# Design review: a minibinder for a DUF4332 domain-containing protein

The target is a DUF4332 domain-containing protein, possibly a single domain of it.

Target sequence: MASYSIVAIEGIGAVFAEKLKAAGVTTTEKLLERGKDPKGRKELALVSGVDEARILKWTNMADLMRIKGIAEEYSELLEAAGVDTVKELRNRKPANLTKALADVNEKRKLVRALPPESVVTGWIEQAKSLPPMMTY

Starting design, an 82-residue minibinder: QEEEEEEEEESEELEKHYIEAAKRLSEYSEEELAEYSEDFQEAIIKIYIRAIRAARKNGDIKLADKFRDRLRKFLALLARLQ

Folding the sequences together gives this model.
């Protein structure tokens, strides 16, 4: 299944990765499982010593990475375009999001190749069909 | 040998983390901690064991004993809840 090392998430460096490892979290799948609801995020923060806000941000990114084709490369681009969660992604119109990604990448050069609208459409359709996991 | 030294350095930082985590967990009642999932209960147990070991390695026997008493109470509570 599409499960990556947690260091694939932007902002998780060696120190944070060790803290999460001590709490039993080394993959994006486990992070999502443990952090998908407010109680789990509070528990993970308590055990790991990582603040709840970082855990929430990284769990949202792990959720996005369930979508085929997003992974590391495009998750940063999506965040920069204001799409932090699967819920936000599923509510975007493909043409509008494709343009927003292009505008952001023109300024920040986050990716080498922009996703065409057909790829963005596929992400949005996956976001609509995925079983929802996150609660807030 | 280099791997052992690197593991020892990472182990020292990780040992400090385990002690800090055990101190945080100790501010909650055993009953509150027992309400968490089995995965978190297992993580709590591992943290205390490693924190006990780290505190003894540092010569802080009072802290190690405090963590050991805490872990013993937690394990007894978990056994009762089965």
């Amino acid at each position: 299944m599409a499960s990556y090392s947690i260091v694939a998430i932007e902002g998780i460096g060696a120190v944070f990765a060790e803290k999460l490892k001590a709490a039993g979290v080394t993959t994006t799948e486990k992070l999502l499982e443990r952090g998908k609801d407010p109680k789990g995020r509070k528990e993970l923060a308590l055990v790991s010593g990582v603040d709840e806000a970082r855990i929430l941000k990284w769990t949202n990114m792990a959720d996005l990475m369930r979508i085929k084709g997003i992974a590391e490369e495009y998750s940063e681009l999506l965040e920069a375009a204001g799409v932090d969660t699967v819920k936000e992604l599923r509510n975007r119109k493909p043409a509008n999001l494709t343009k927003a990604l292009a505008d952001v990448n023109e300024k920040r050069k986050l990716v080498r190749a922009l996703p065409p609208e057909s790829v963005v459409t596929g992400w949005i359709e996956q976001a609509k069909s995925l079983p929802p996991m996150m609660t807030y | 040998q280099e791997e052992e030294e690197e593991e020892e350095e990472e182990s020292e930082e990780l040992e400090k983390h385990y002690i800090e985590a055990a101190k945080r967990l100790s501010e909650y009642s055993e009953e509150e901690l027992a309400e968490y999932s089995e995965d978190f209960q297992e993580a709590i147990i591992k943290i205390y064991i490693r924190a006990i070991r780290a505190a003894r390695k540092n010569g802080d026997i009072k802290l190690a004993d405090k963590f050991r008493d805490r872990l013993r109470k937690f394990l007894a509570l978990l056994a009762r809840l089965q």

The site is mostly helical. It takes in target V15, E18, K19, A22 and A23, the charged group K30, E33 and R34, and a stretch presenting K39, E43, L46, V47 and S48 before the loop residue G49. All structures and outcomes here are predictions, with no measured affinities behind them.

Each variant makes one substitution in the reference, meaning the best design so far, and is compared with it.

## 1. Binder position 39

The first substitution is D to A at position 39, in helix 3. The starting design cannot be placed reliably on the target, so its contacts are unknown. The variant scores about level with it. A39 grazes target R34, apparently to little effect, and the starting design remains the reference.

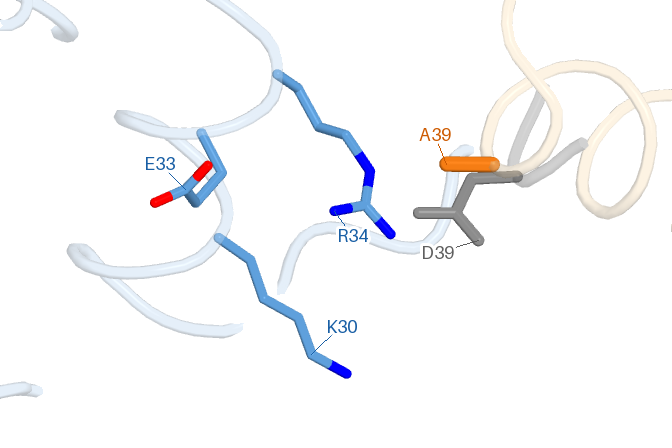
D to A at position 39, with the old side chain gray, the new one orange, and target K30, E33 and R34 blue. These views use one predicted model apiece and draw its polar contacts as dashes; some don't hold up in repeat predictions, and the text doesn't count them.

## 2. Binder position 40

F to D at position 40 replaces a helix 3 aromatic ring, whose partners are unresolved, with a short acid. This variant underperforms in silico and is dropped. Its placement is also uncertain, so a penalty for the added negative charge is only a guess.

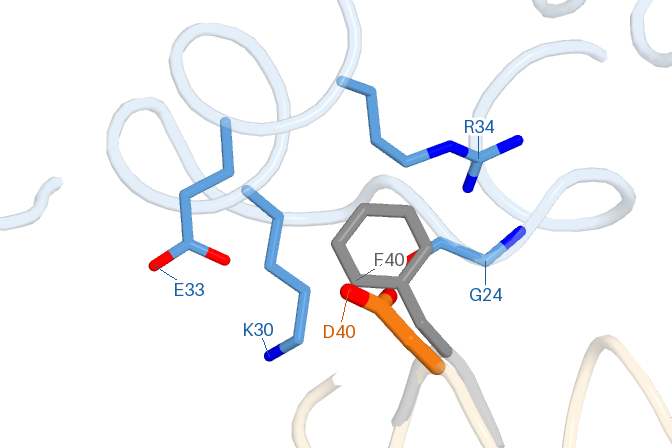
F to D at position 40, with the old binder overlaid on the new pose near target G24, K30, E33 and R34.

## 3. Binder position 24

R to Q at position 24 removes a positive charge from helix 1, where the arginine has no assignable contacts. The result scores below the reference. No dependable pose emerges to explain the loss, and R24 stays.

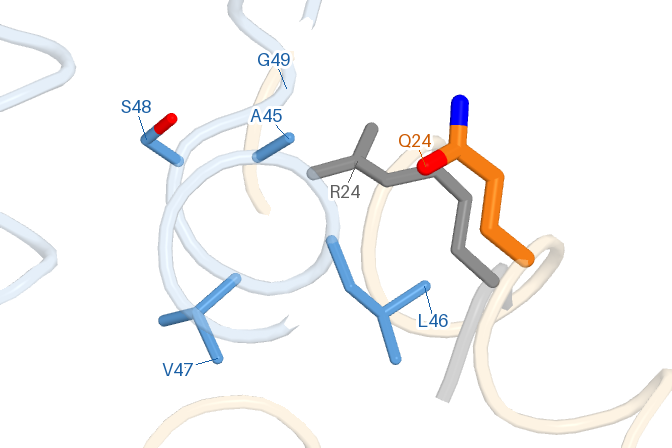
R to Q at position 24, beside target L46, V47 and S48.

## 4. Binder position 36

Y to N at position 36 trades a loop tyrosine of unknown contacts for a small amide. Predicted binding hardly moves. N36 rests against target E43, which seems insufficient to help, and the substitution is not kept.

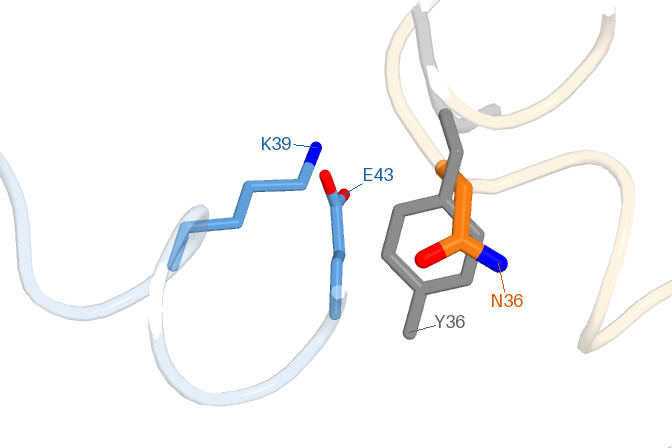
Y to N at position 36, with target K39 and E43.

## 5. Binder position 33

L to K at position 33 puts a charge in helix 2, replacing a leucine with no established target partner. The variant is expected to be a weaker binder and is set aside. Its docking remains unresolved, leaving no contacts to explain the result.

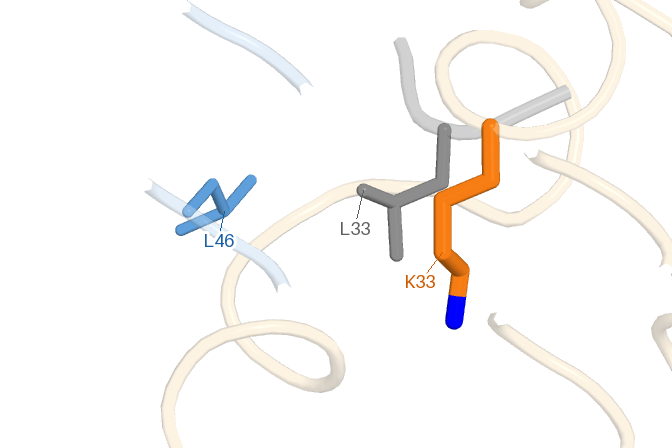
L to K at position 33, near target L46.

## 6. Binder position 40

F to M at position 40 exchanges the ring, its contacts still unknown, for a flexible hydrophobic chain. The two designs score alike, so the reference holds. Methionine also leaves the pose unsettled, suggesting that another large nonpolar residue changes little.

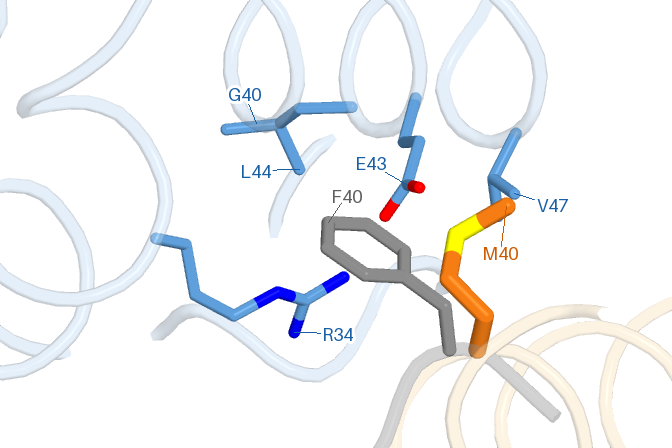
F to M at position 40, among target R34, E43, L44 and V47.

## 7. Binder position 35

E to Q at position 35 neutralizes a helix 2 acid that has no defined contacts. The variant roughly ties with the reference and is not retained. Q35 only brushes target K39, so the position is probably peripheral.

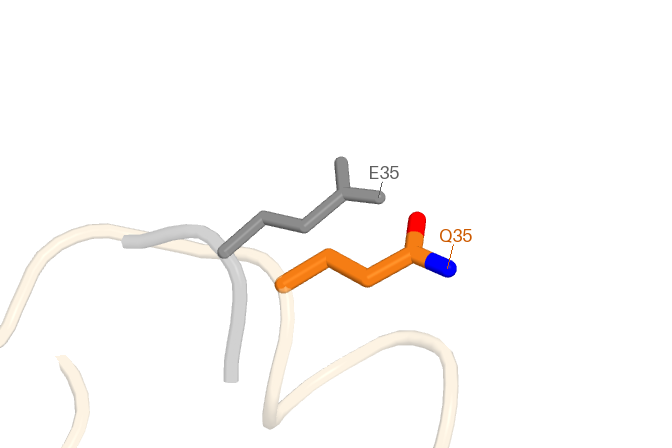
E to Q at position 35, with no target residue near enough to draw.

## 8. Binder position 36

Y to H at position 36 puts a smaller polar ring in place of the tyrosine, whose partners remain undefined. There is no appreciable change in silico, and the reference stands. H36 lies against target K39 and E43 and hydrogen bonds to E43. As with asparagine, engaging this charged patch from position 36 appears to gain little.

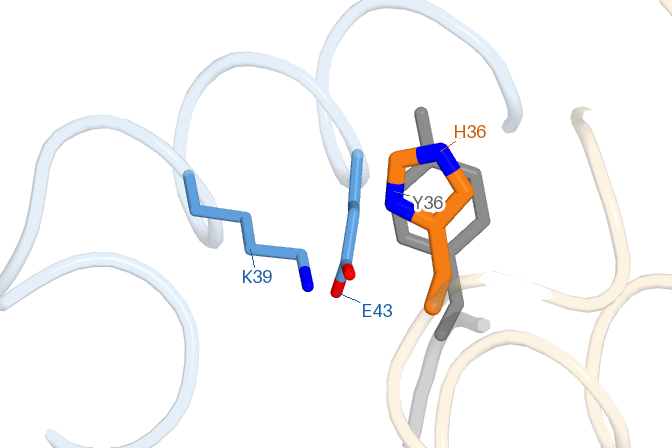
Y to H at position 36, alongside target K39 and E43.

## 9. Binder position 36

Y to F at position 36 removes just the hydroxyl from the same unplaced tyrosine. This variant outperforms the starting design in silico and becomes the reference.

F36 contacts target E43, L46 and V47. Asparagine and histidine also meet E43, but neither reaches that hydrophobic pair. A fully nonpolar ring probably suits the patch, whereas tyrosine may pay a cost for taking its hydroxyl out of water.

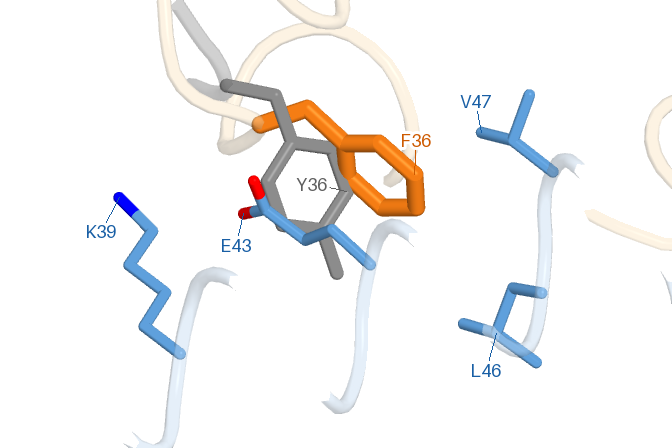
Y to F at position 36, with target K39, E43, L46 and V47.

## 10. Binder position 24

R to S at position 24 shortens a side chain that, in the new reference, hydrogen bonds to the backbone of target L46 and V47. The variant scores far below the reference and is discarded. It no longer docks reliably, probably because serine cannot span the distance to that backbone.

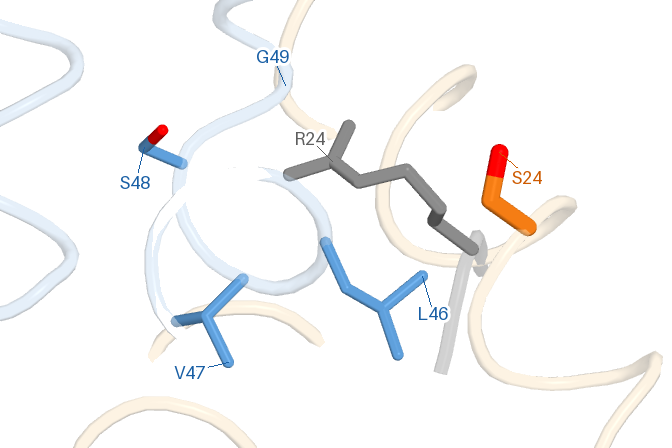
R to S at position 24, beside target L46, V47, S48 and G49.

## 11. Binder position 10

E to D at position 10 shortens a loop acid with no persistent target contact. Predicted binding is essentially unchanged, and E10 stays. D10 likewise finds no lasting partner. Elsewhere, binder L25 comes against target L46, without evident benefit.

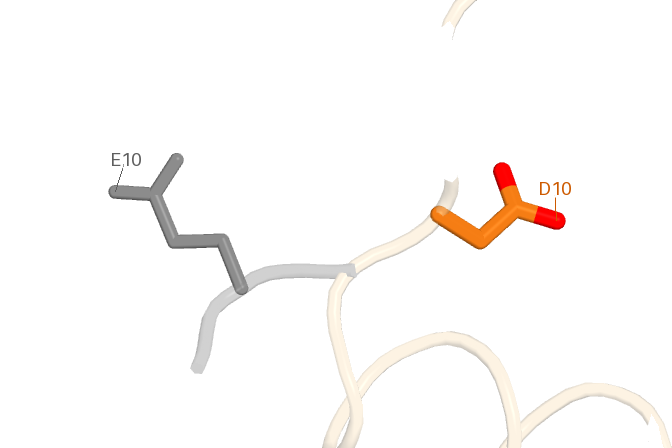
E to D at position 10, with the old binder overlaid on the new pose and no target residue within drawing range.

## 12. Binder position 24

R to Y at position 24 puts an aromatic ring where arginine bonds to the backbone of target L46 and V47. A much weaker binder is expected, and the reference is unchanged. The pose becomes uncertain. Tyrosine can donate a hydrogen bond, but its rigid ring presumably cannot reproduce arginine's geometry.

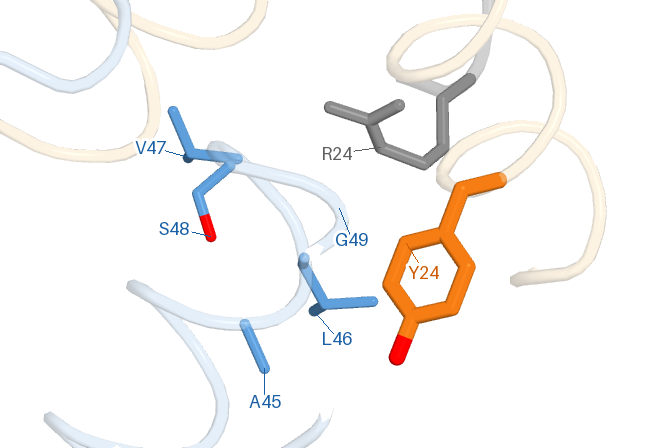
R to Y at position 24, near target A45, L46, V47 and S48.

## 13. Binder position 24

R to K at position 24 preserves the charge of the residue bonded to the target's L46 and V47 backbone. The variant underperforms by a wide margin in silico and is dropped. It too loses a well-defined pose. Charge alone seems inadequate: arginine's flat guanidinium group can bridge neighbouring carbonyls in a way that lysine's amine may not.

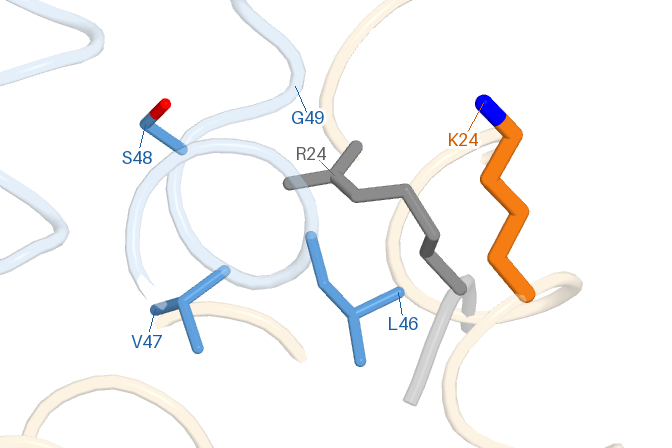
R to K at position 24, with target L46, V47, S48 and G49.

## 14. Binder position 40

F to T at position 40 introduces a small hydroxyl-bearing residue. In the current reference, the phenylalanine sits against target R34, G40, E43, L44 and V47. The variant scores far above the reference and replaces it, carrying F36 along.

T40 touches target E43 and hydrogen bonds to it. Binder L25 gains contact with target L46, while binder F36 loses target V47. A compact, neutral donor probably complements E43 and lets the interface resettle. That would fit the earlier results, although they come from the starting design: methionine is bulky and offers no donor, and aspartate could repel E43.

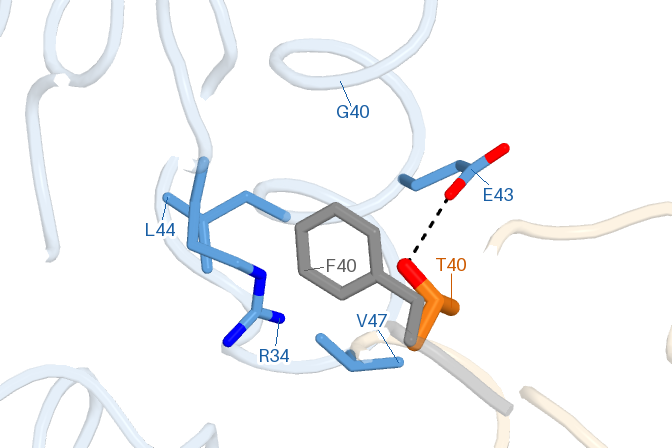
F to T at position 40, among target R34, G40, E43, L44 and V47.

## 15. Binder position 46

K to R at position 46 alters a helix 3 residue that has no stable target partner. The variant scores on a par with the reference and is not adopted. R46 hydrogen bonds to the backbone of target A22, but an exposed bond may do little more than replace one with water.

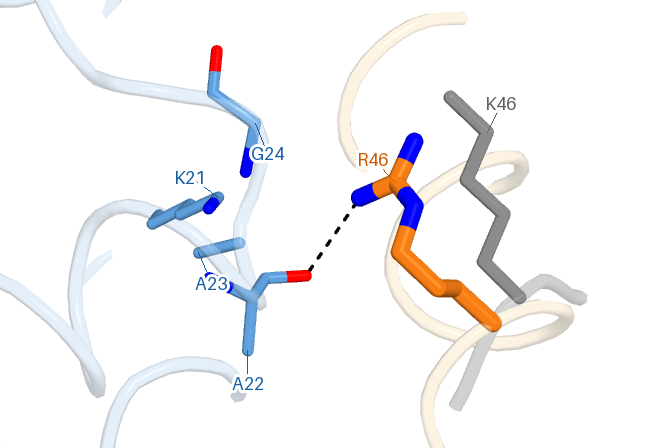
K to R at position 46, beside target K21, A22, A23 and G24.

## 16. Binder position 24

R to Y at position 24 recurs, now with binder T40 present. Here the arginine lies against target L46 and hydrogen bonds to its backbone. Again the variant scores far below the reference, and R24 is retained. Y24 keeps the contact with L46 but lacks the bond, which points to backbone recognition as arginine's likely contribution.

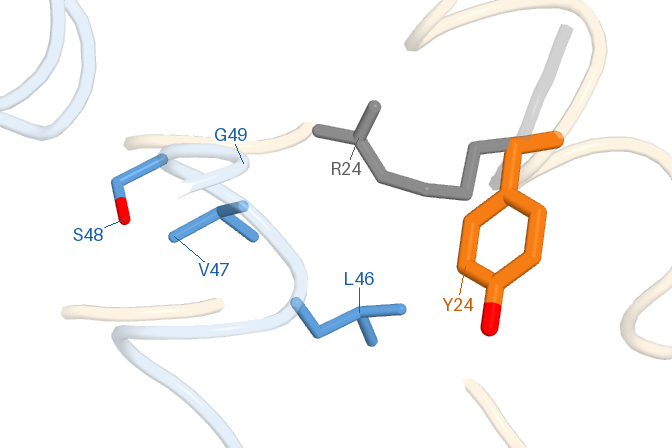
R to Y at position 24, alongside target L46, V47, S48 and G49.

## 17. Binder position 25

L to Y at position 25 enlarges a helix 1 residue that touches target L46. The variant is expected to be a weaker binder, so leucine stays.

Y25 contacts target L46 and V47 and hydrogen bonds to the V47 backbone. Binder H17 gains a bond to the backbone of target S48, and binder I44 meets target V47. Meanwhile, binder I47 shifts from target V47 to A22, and binder Y18 loses A22. The larger ring may push the helices into a poorer overall fit despite the new bonds.

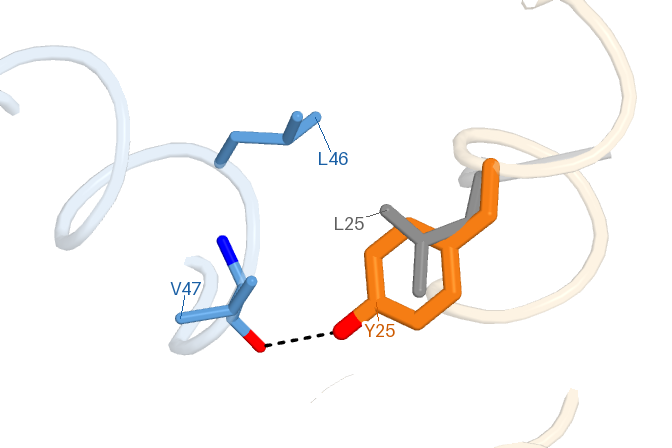
L to Y at position 25, with target L46 and V47.

## 18. Binder position 14

L to M at position 14 replaces a branched helix 1 side chain, resting on target E18, with a longer unbranched one. The variant outperforms the reference in silico and is carried forward. M14 meets the same E18, so the contacts do not explain the gain. Methionine's flexibility may allow a closer fit along the glutamate's nonpolar stem.

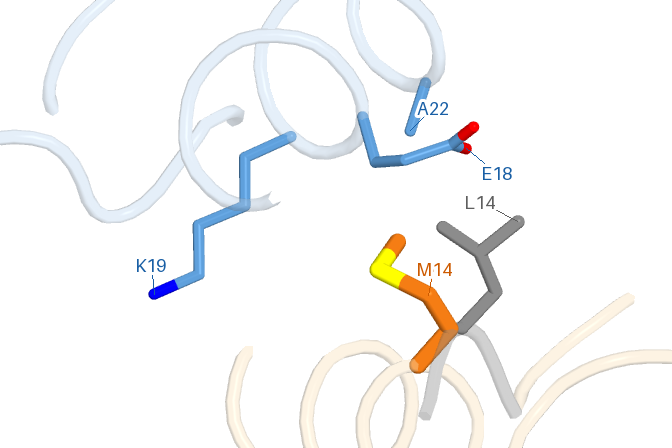
L to M at position 14, near target E18, K19 and A22.

## 19. Binder position 46

K to A at position 46 removes the charge and most of a side chain that makes no consistent target contact. The variant scores about the same as the reference, which stands. A46 makes no lasting contact either. With lysine, arginine and alanine performing similarly, the position appears tolerant.

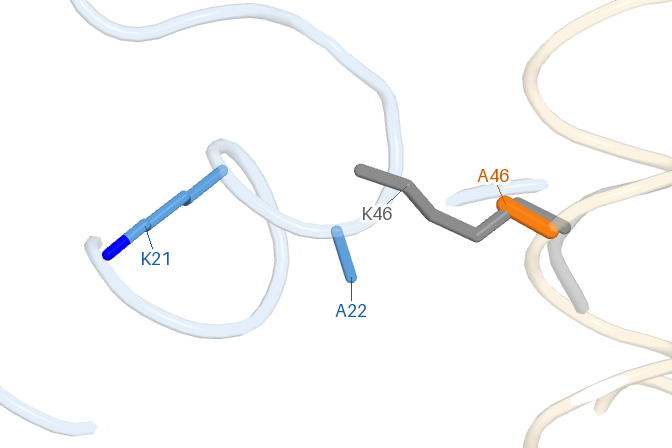
K to A at position 46, beside target K21 and A22.

## The resulting design

The best design is variant 18, which combines Y to F at position 36, F to T at position 40 and L to M at position 14. It scores far above the starting design, and its interface is predicted with confidence.

Final sequence: QEEEEEEEEESEEMEKHYIEAAKRLSEYSEEELAEFSEDTQEAIIKIYIRAIRAARKNGDIKLADKFRDRLRKFLALLARLQ

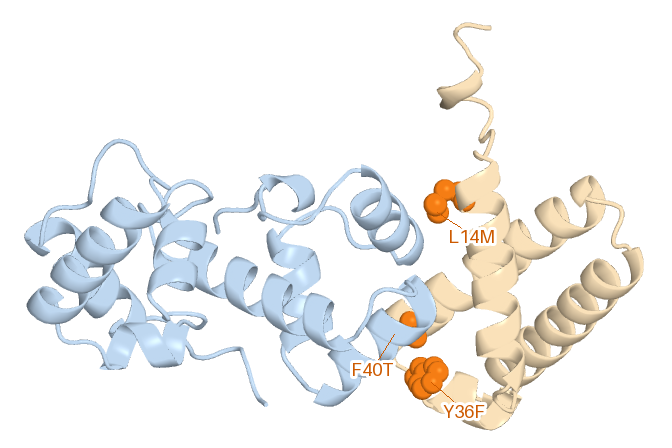
The whole final complex, with the target pale blue, the binder pale orange, and side chains that differ from the start as orange spheres.

## What this target wants from a binder

The predictions favor nonpolar coverage of target L46 and V47, flanked by well-placed hydrogen bonds. Binder R24 bonds to the backbone of target L46, and every replacement tried underperforms, even lysine. Binder T40 and S37 hydrogen bond to target E43, with a small neutral donor preferred at position 40.

Binder L25, Y28 and F36 gather around target L46, with leucine favored at position 25 and a nonpolar ring at position 36. Binder A43 and I47 cover target V47. Along helix 1, binder E13 meets target V15, binder H17 meets target K19 and S48, and binder Y18 meets target A22, while methionine is favored at position 14 against target E18. The roles of binder positions 13, 17, 18, 28, 37, 43 and 47 rest on modelled contacts alone.

The substitutions tried at binder positions 10, 35, 39 and 46 make little difference. Binder D39 does end up near the like-charged target E33, however, and its replacement is tested only in the starting design. The predictions argue against replacing R24, and against tyrosine at position 25, lysine at position 33 and aspartate or a bulky nonpolar residue at position 40. An added hydrogen bond is no guarantee of predicted improvement, as binder H36, R46 and Y25 all show.